Study Problems: A Nanobody Against a BLUF Domain-Containing Protein

The target is a BLUF domain-containing protein from Sphingobacteriaceae; BLUF domains are known as flavin-binding sensors of blue light. No laboratory measurement informs this document: the structures and the binding outcomes are all computer predictions.

Target sequence: MYNIIYISTSSQFFDDYTLASILEASRENNKQVNVTGILLYADGTFLQVLEGEKEDVEYIFNKIICDFRHSNIIELVKGPVKNRIFVEWAMGFASANADVLQEFEGYVNPAELRFISDESHTAAMILLQSFVQNNRMN
Starting nanobody sequence: DVQLVESGGGLVQPGGSLRLSCAASESIFGIRALAWYRQGPGEQRELVAVIIGERMTIYADSVKGRFTISRDNAKNMVYLLMSNLRPEDTAVYYCNRSTLAPWGQGTQVTVSS

Predicted complex (target, then binder):
Amino acid sequence: MYNIIYISTSSQFFDDYTLASILEASRENNKQVNVTGILLYADGTFLQVLEGEKEDVEYIFNKIICDFRHSNIIELVKGPVKNRIFVEWAMGFASANADVLQEFEGYVNPAELRFISDESHTAAMILLQSFVQNNRMN
Amino acid sequence: DVQLVESGGGLVQPGGSLRLSCAASESIFGIRALAWYRQGPGEQRELVAVIIGERMTIYADSVKGRFTISRDNAKNMVYLLMSNLRPEDTAVYYCNRSTLAPWGQGTQVTVSS
């Protein structure tokens, strides 16, 4: 089992419609290669955790590197992990329309992020919770 | 592309303090994440601190509580304030805006007992 955690700068401001489109496309693509994790977006910044087999995670990450919707990628964590934390791939962002967004499969309200996994002390969960707190997504 | 030049390294005693500077050749206003890394003798380069936007900071566990990253967008500067320095903090320190971008020359910090 392998993970990559990275931060990047979005190429533009993304509205809820565009973010929902990213959620739907990425969730299908990652499911097809058994890559799980979570993508957070706030204030022009992406934070993503990717989990899966090394080859699959690297395959998805290489596509992410070439994606024109962001730049300035900083790898925070990269390497083998003992177990998978996330059951599925999900996306979280704060929205005034969170009630409507809850109907999208794979949307996570950032205020409820701590309920996604029981493993609150992993590097992944610590970074995700810090991102939510510092960007006031709750 | 933005060029980043590190400075402010030097020789310091354990427990001492040092402030590193990273000067950008162009505006950093639109660059959301900026980071400091370090590489000790015979070691791999490791992440030390990240600043995202103006307020969000992330630190390696080994430096948390002792180091402070900050940025000044008006001056196109990133800073690393290092306090309570230890011999294991001895390294070449680099700033960068992306793990994939070219690395600068860095600035040497030596903490000598």
């Amino acid at each position: 089992m392998y993970n990559i955690i990275y931060i990047s700068t979005s190429s533009q401001f993304f509205d809820d419609y565009t973010l929902a489109s990213i959620l739907e496309a990425s969730r299908e693509n990652n499911k097809q290669v058994n890559v799980t994790g979570i993508l957070l977006y706030a204030d022009g910044t992406f934070l993503q955790v990717l989990e899966g087999e090394k080859e699959d995670v690297e395959y998805i990450f290489n596509k992410i590197i070439c994606d024109f919707r962001h730049s300035n990628i900083i790898e925070l964590v990269k390497g083998p992990v003992k177990n998978r934390i996330f059951v599925e791939w999900a996306m979280g962002f704060a929205s005034a329309n969170a009630d409507v967004l809850q109907e999208f499969e794979g949307y996570v309200n950032p205020a409820e992020l701590r309920f996604i996994s029981d493993e609150s002390h992993t590097a992944a969960m610590i970074l995700l919770q810090s991102f939510v707190q510092n960007n006031r997504m709750n | 592309d933005v060029q980043l030049v590190e400075s402010g390294g030097g020789l310091v005693q354990p427990g001492g303090s040092l402030r590193l500077s990273c000067a950008a050749s162009e505006s950093i206003f639109g660059i959301r994440a900026l980071a400091w890394y370090r590489q000790g003798p015979g070691e791999q380069r490791e992440l030390v601190a990240v600043i995202i936007g103006e307020r969000m900071t992330i630190y390696a566990d080994s430096v948390k509580g002792r180091f402070t990253i900050s940025r000044d967008n008006a001056k196109n500067m990133v800073y690393l304030l290092m306090s309570n320095l230890r011999p294991e903090d001895t390294a070449v320190y680099y700033c960068n805006r992306s793990t994939l971008a070219p690395w600068g020359q860095g600035t040497q910090v030596t903490v000598s007992s």

Residue numbers simply count along each chain, so they may differ from standard antibody numbering. In the starting model, all three binding loops (CDRs) of the nanobody meet the target. In CDR1, Arg32 pairs its charge with target Asp43 and hydrogen-bonds to Thr9 and Thr45. In CDR2, Val50, Ile52, Met56 and Ile58 cover a largely greasy surface that includes target Ile7, Ile74, Leu76, Leu127 and Phe131. In CDR3, Arg97 and Ser98 hydrogen-bond to the target at Asn72 and Ile73, Thr99 pairs backbone to backbone with Ile73, and Leu100 rests on Ile65. Framework Leu47 adds a contact with Leu76. This design is the first "current lead", and a mutant replaces it only if predicted to bind better.

1. Problem: Two CDR2 substitutions are made together, isoleucine 52 to threonine and isoleucine 58 to leucine. Is the mutant predicted to bind the target more strongly?
Solution: No, it is predicted to bind more weakly, and the current lead stays. In the lead, Ile52 touches target Ile7 and Thr45, while Ile58 touches Leu76 and Leu127. The mutant's placement is too uncertain to read new contacts. Threonine's added polarity may suit the greasy surroundings poorly, but the pair cannot be separated.

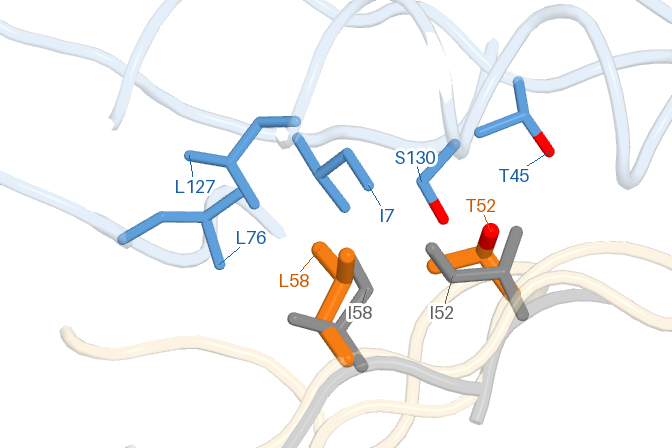
Isoleucine 58 to leucine and isoleucine 52 to threonine, old side chains gray and new ones orange, with target Ile7, Thr45, Leu76, Leu127 and Ser130 in blue. The close-ups each come from a single predicted structure, whose polar contacts are dashed; the discussion ignores those that don't recur across predictions.

2. Problem: The mutant combines arginine 55 to phenylalanine in CDR2 with leucine 100 to proline in CDR3. In terms of binding, is it an improvement or a regression over the current lead?
Solution: A regression, by prediction, so neither substitution is kept. Arg55 only grazes target Asn134, whereas Leu100 rests on Ile65. The model does not settle on a reliable pose for the mutant. Proline offers less greasy surface to Ile65 than leucine, which may contribute.

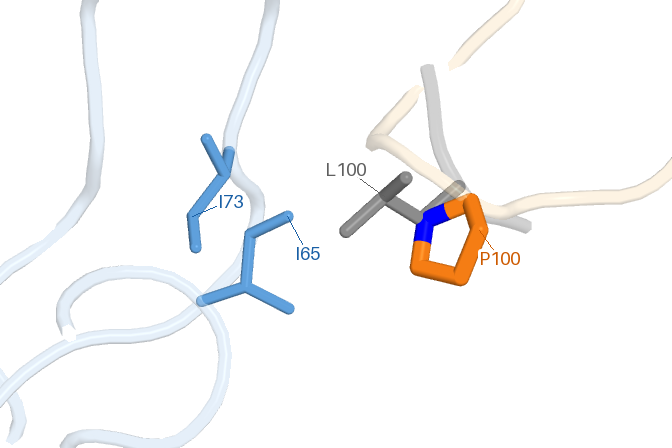
Leucine 100 to proline, with target Ile65 and Ile73.

3. Problem: I was wondering whether you might tell me if one CDR2 substitution, isoleucine 58 to threonine, makes this a weaker binder of the target.
Solution: Yes, a weaker binder, according to the prediction, and the lead is unchanged. Ile58 sits against target Leu76 and Leu127; where threonine would sit is not predicted with confidence. With only one change made, the loss belongs to this position. A likely reason is that threonine is smaller and more polar than its greasy neighbors favor.

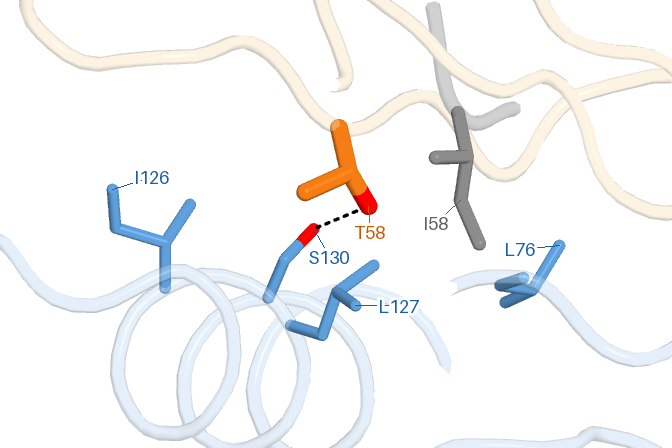
Isoleucine 58 to threonine, with target Leu76, Ile126, Leu127 and Ser130.

4. Problem: Three substitutions come together: arginine 32 to phenylalanine in CDR1, arginine 55 to proline in CDR2 and arginine 97 to lysine in CDR3. Is the mutant worse at binding the target than the current lead?
Solution: Yes, it is predicted to be worse, and the lead holds. Arg32 has the most to lose: a salt bridge with target Asp43 and hydrogen bonds to Thr9, Asp43 and Thr45. Arg97 hydrogen-bonds to Asn72, while Arg55 scarcely meets Asn134. No dependable new contacts can be read. Phenylalanine cannot replace the charge facing Asp43, a plausible part of the loss.

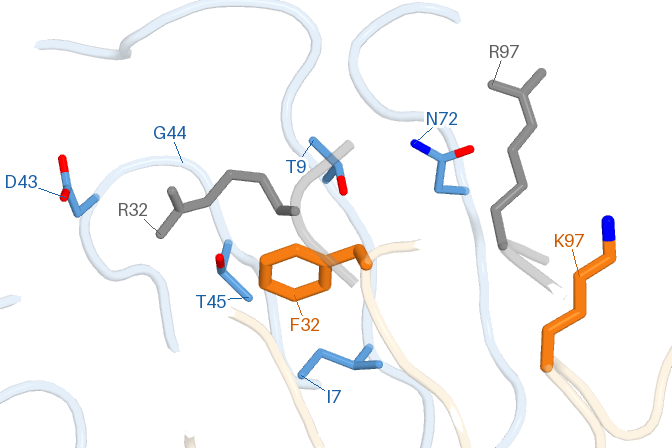
Arginine 32 to phenylalanine and arginine 97 to lysine, with target Ile7, Thr9, Asp43, Gly44, Thr45 and Asn72.

5. Problem: Methionine 56 to serine in CDR2 is paired with serine 98 to isoleucine in CDR3. Is the mutant predicted to bind the target more strongly?
Solution: No, the prediction is weaker binding, and both substitutions are dropped. Met56 lies on target Ser130, Phe131 and Asn134; Ser98 touches Asn72 and hydrogen-bonds to the backbone of Ile73. The mutant's own pose is unclear. The pair appears to swap polarity the wrong way round, since serine gives Phe131 little to pack on and isoleucine's side chain cannot hydrogen-bond.

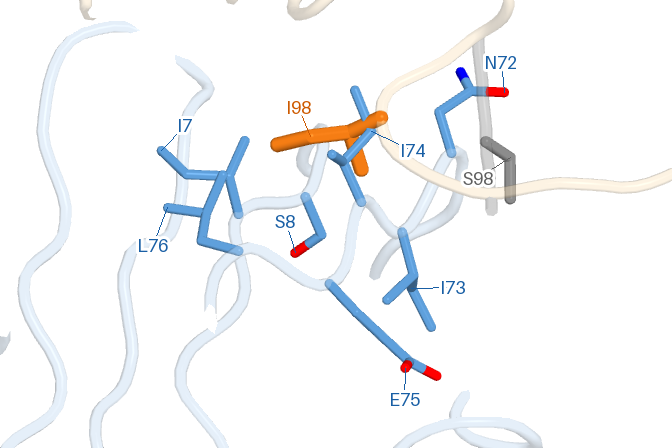
Serine 98 to isoleucine, laid onto the earlier design's pose, with target Ile7, Ser8, Asn72, Ile73, Ile74, Glu75 and Leu76.

6. Problem: This mutant carries arginine 32 to tyrosine in CDR1, valine 50 to phenylalanine in CDR2 and serine 98 to arginine in CDR3. Is it an improvement or a regression over the current lead?
Solution: A regression, as modelled, and the lead remains the starting design. Arg32 holds Asp43 by charge, Val50 touches target Ile74, and Ser98 bonds to the backbone of Ile73. What replaces these contacts is not confidently predicted. Tyrosine lacks arginine's positive charge, which may matter beside Asp43, though three changes at once hide the main cause.

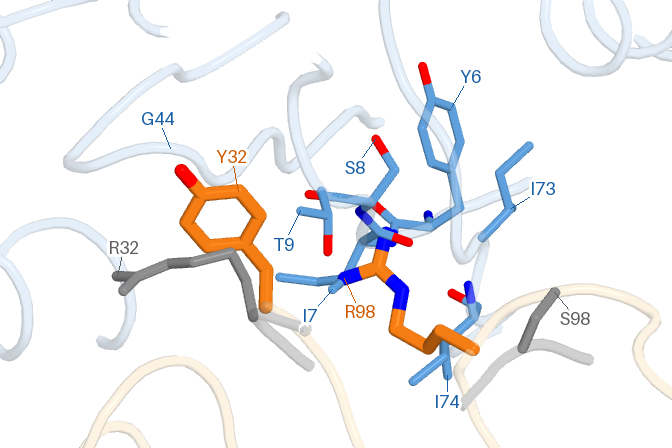
Arginine 32 to tyrosine and serine 98 to arginine, laid onto the earlier design's pose, with target Tyr6, Ile7, Ser8, Thr9, Gly44, Ile73 and Ile74.

7. Problem: The substitutions are isoleucine 52 to valine in CDR2, with arginine 97 to lysine and threonine 99 to valine in CDR3. I was wondering whether you might tell me if they make this a weaker binder.
Solution: Not weaker; far stronger, in fact, by prediction. All three are carried forward in a new lead. Val99 keeps the backbone pairing with target Ile73 and now packs on Ile65, Ile73 and Glu75. Lys97 bonds to Asn72 through its backbone, where Arg97 used its side chain. Val52 only skims Ile7 and Thr45. Arg32 gives up its salt bridge with Asp43, yet its backbone and that of Ala33 now bond to Asn72. Valine's greasier side chain may suit Ile65 and Ile73, but the gain belongs to the trio.

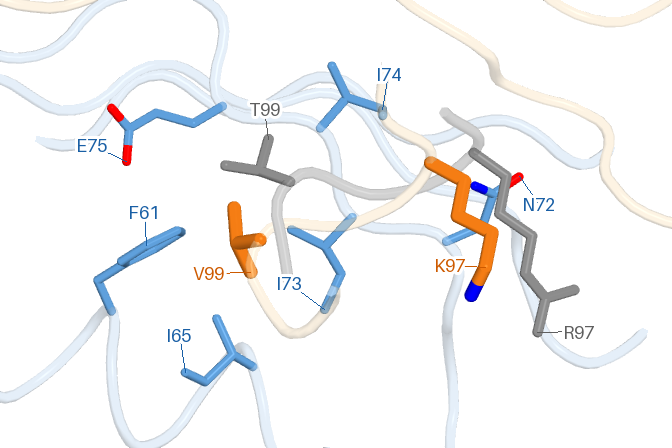
Threonine 99 to valine and arginine 97 to lysine, with target Phe61, Ile65, Asn72, Ile73, Ile74 and Glu75.

8. Problem: A single CDR3 substitution, serine 98 to aspartate, is made in the new lead. Is the mutant worse at binding the target?
Solution: No, it is predicted to be better, and Asp98 joins the lead. Ser98 had come to brush only lightly against target Ile73 and Ile74. Asp98 hydrogen-bonds to the backbone of Asn72 and Ile73 and packs on Asn72. The likely reason is that a charged, strongly polar group suits the exposed backbone here.

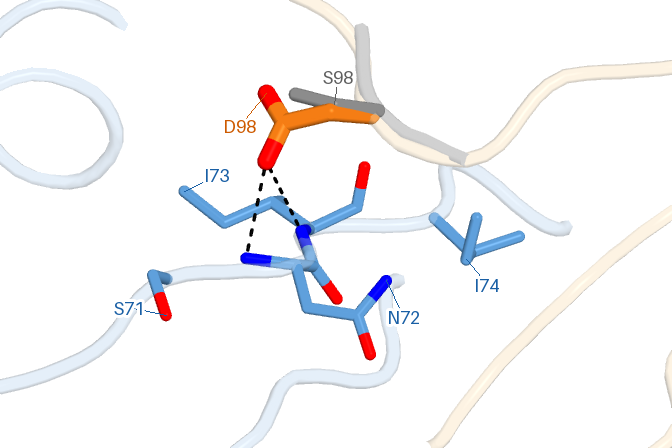
Serine 98 to aspartate, with target Ser71, Asn72, Ile73 and Ile74.

9. Problem: Valine 52 to glycine in CDR2 joins aspartate 98 to asparagine and leucine 100 to valine in CDR3. Is the mutant predicted to bind the target more strongly?
Solution: No, it is predicted to bind much more weakly, and the lead stands. Val52 contributes only light contact with target Ile7 and Thr45, Asp98 bonds to the backbone of Asn72 and Ile73, and Leu100 rests on Ile65. The mutant gives no trustworthy pose. Glycine and valine are each smaller than what they replace, so lost greasy surface may play a part; asparagine's share is unknown.

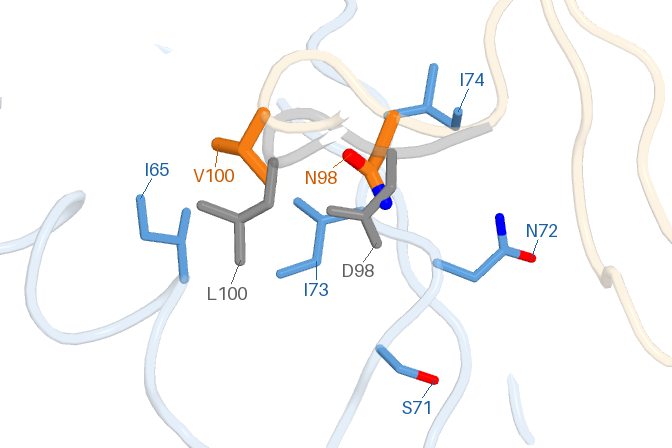
Aspartate 98 to asparagine and leucine 100 to valine, laid onto the earlier design's pose, with target Ile65, Ser71, Asn72, Ile73 and Ile74.

10. Problem: Isoleucine 58 to leucine in CDR2 is combined with lysine 97 to arginine and valine 99 to threonine in CDR3. Is the mutant an improvement or a regression?
Solution: A large regression, by prediction, so the lead keeps Ile58, Lys97 and Val99. Leu58 packs on target Ser130, whereas Ile58 lightly touched Ile7, Leu76, Leu127 and Ser130. Arg97 retains the backbone bond to Asn72. Thr99 retains its pairing with Ile73 and its contact with Ile65 but loses Glu75. These modest shifts do not fully explain so large a drop; threonine's greater polarity may contribute.

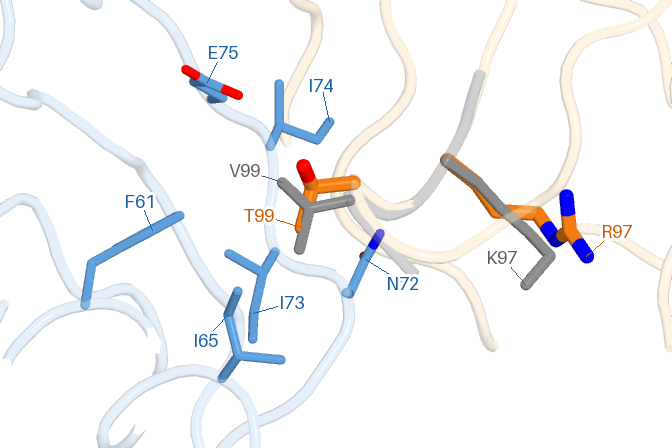
Valine 99 to threonine and lysine 97 to arginine, with target Phe61, Ile65, Asn72, Ile73, Ile74 and Glu75.

11. Problem: Two CDR3 substitutions bring in aromatic rings: lysine 97 to tryptophan and leucine 100 to phenylalanine. I was wondering whether you might tell me if this makes a weaker binder.
Solution: Not weaker; stronger, in fact, as predicted, and both are carried forward. Trp97 keeps the backbone bond to target Asn72, and Phe100 still packs on Ile65. Elsewhere, Ala33 gains Ile74, Met56 gains Thr45 and Asp61 gains Ile126, while Asp98 and Val99 lose packing on Asn72 and Glu75. Phenylalanine's broad, greasy ring may suit Ile65, but the two changes are not tested apart.

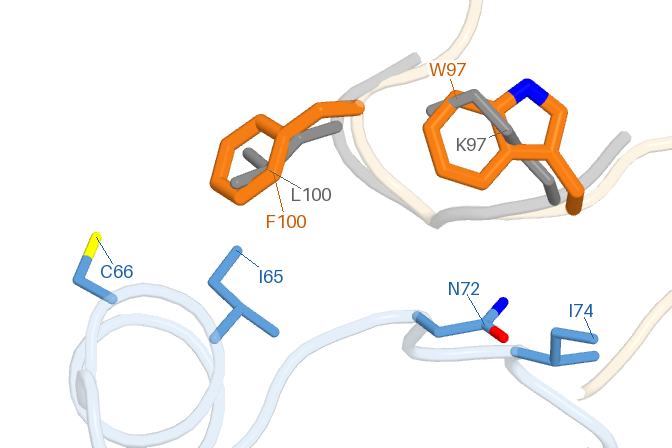
Lysine 97 to tryptophan and leucine 100 to phenylalanine, with target Ile65, Cys66, Asn72 and Ile74.

12. Problem: Arginine 32 to phenylalanine, in CDR1, is now made alone. Is the mutant worse at binding the target than the current lead?
Solution: Yes, it is predicted to be far worse, and Arg32 stays. Phe32 still packs on target Thr9 and keeps the backbone bond to Asn72, but the side-chain hydrogen bonds to Thr45 and the backbone of Asp43 vanish. Phenylalanine's side chain cannot hydrogen-bond, which probably explains much of the loss. Met56, Thr57 and Asp61 also lose contacts.

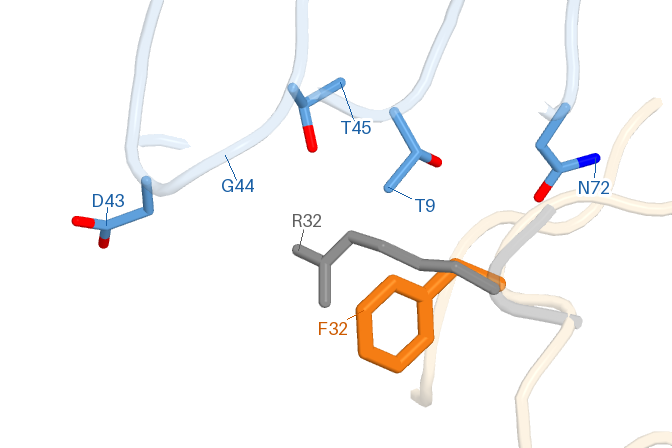
Arginine 32 to phenylalanine, with target Thr9, Asp43, Gly44, Thr45 and Asn72.

13. Problem: A lone CDR2 substitution changes valine 50 to leucine. Is the mutant predicted to bind the target more strongly?
Solution: No, its predicted binding is comparable, and the lead keeps Val50. The larger leucine packs on target Ile7, Ile74 and Leu76, which valine barely reaches, and Ile58 gains Ser130. Against that, Arg32 loses its bond to the backbone of Asp43 and Met56 loses Thr45. Gains and losses may roughly cancel.

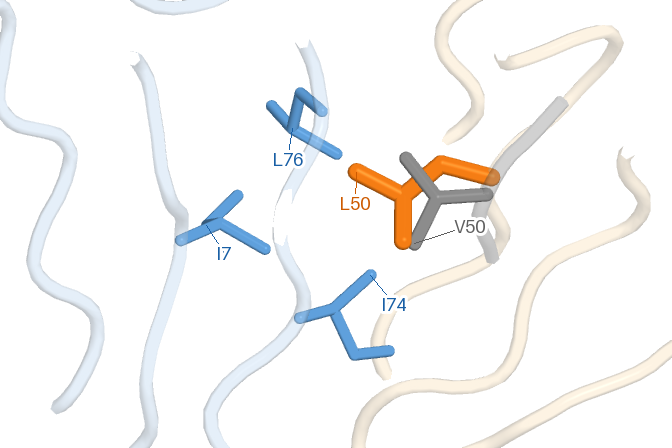
Valine 50 to leucine, with target Ile7, Ile74 and Leu76.

14. Problem: Methionine 56 to isoleucine and threonine 57 to isoleucine in CDR2 accompany aspartate 98 to phenylalanine in CDR3. Is the mutant an improvement or a regression?
Solution: A large regression, by prediction, and none of the three is kept. Met56 packs on target Thr45, Phe131 and Asn134; Ile56 holds no lasting contact. Ile57 preserves the backbone bond to Asn134. Phe98 packs on Ile73 but loses aspartate's bonds to the backbone of Asn72 and Ile73, as expected of a side chain without polar groups. The blame cannot be divided.

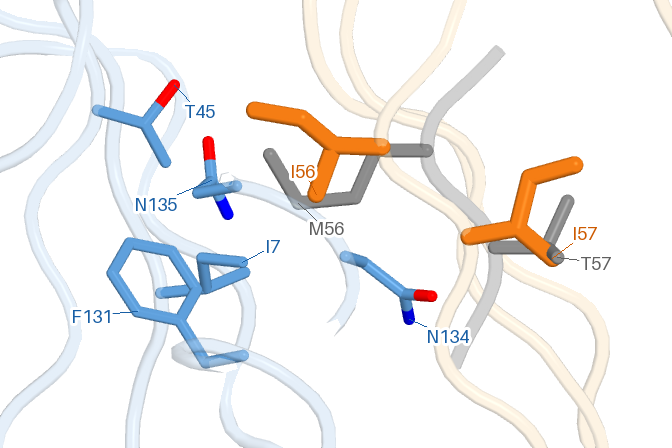
Methionine 56 to isoleucine and threonine 57 to isoleucine, with target Ile7, Thr45, Phe131, Asn134 and Asn135.

15. Problem: Isoleucine 31 to phenylalanine in CDR1 is joined by aspartate 98 to tyrosine and phenylalanine 100 to tyrosine in CDR3. I was wondering whether you might tell me if this makes a weaker binder.
Solution: Yes, a much weaker binder, the prediction says, and the lead is unchanged. Phe31 grazes target Asn72 just as Ile31 did, and Tyr100 still packs on Ile65. The clearest change is at 98, where the bonds to the backbone of Asn72 and Ile73 give way to faint contact with Ile65, Ile73 and Ile74. Losing aspartate's charge may be costly, though the substitutions are not separated.

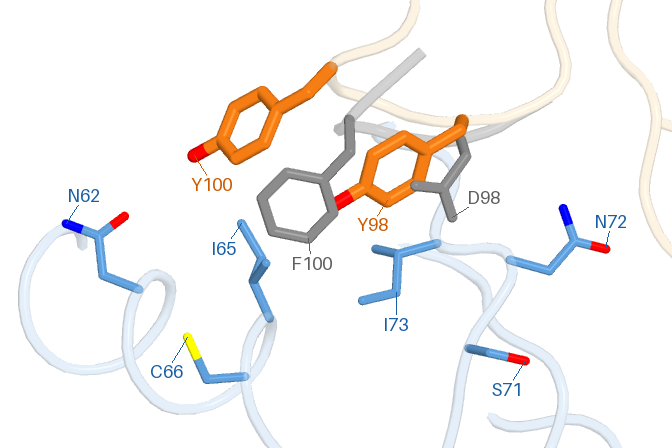
Aspartate 98 to tyrosine and phenylalanine 100 to tyrosine, with target Asn62, Ile65, Cys66, Ser71, Asn72 and Ile73.

The overall best is therefore the mutant from problem 11, predicted to bind far better than the starting design. It carries Val52, Trp97, Asp98, Val99 and Phe100.

Final nanobody sequence: DVQLVESGGGLVQPGGSLRLSCAASESIFGIRALAWYRQGPGEQRELVAVIVGERMTIYADSVKGRFTISRDNAKNMVYLLMSNLRPEDTAVYYCNWDVFAPWGQGTQVTVSS

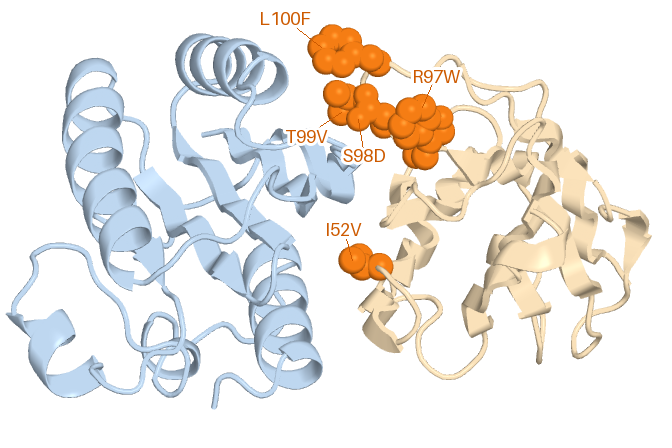
The whole final complex, target pale blue and binder pale orange, with the side chains that differ from the start as orange spheres.

What does this target want from a binder? The predictions favor a polar anchor at each side of a greasy center. At position 32, keep arginine, whose side chain bonds to target Thr45 and the backbone of Asp43; phenylalanine alone is costly there. At 98, aspartate is the best choice tested, reaching the backbone of Asn72 and Ile73; isoleucine, arginine, asparagine, phenylalanine and tyrosine all appear in losing mutants, though always alongside other changes. At 99, valine seems to suit Ile65 and Ile73 better than threonine, and at 100 a large greasy side chain, phenylalanine above all, seems to suit Ile65; both lessons rest on combined changes. Tryptophan at 97 shares its credit with Phe100. In CDR2, keep isoleucine at 58, where threonine alone does harm, and methionine at 56, where serine and isoleucine appear only in losing mutants. Position 50 tolerates valine or leucine. Above all, avoid trading away the side-chain hydrogen bonds at 32 and 98 for greasy bulk, or putting small or polar groups against the target's greasy center.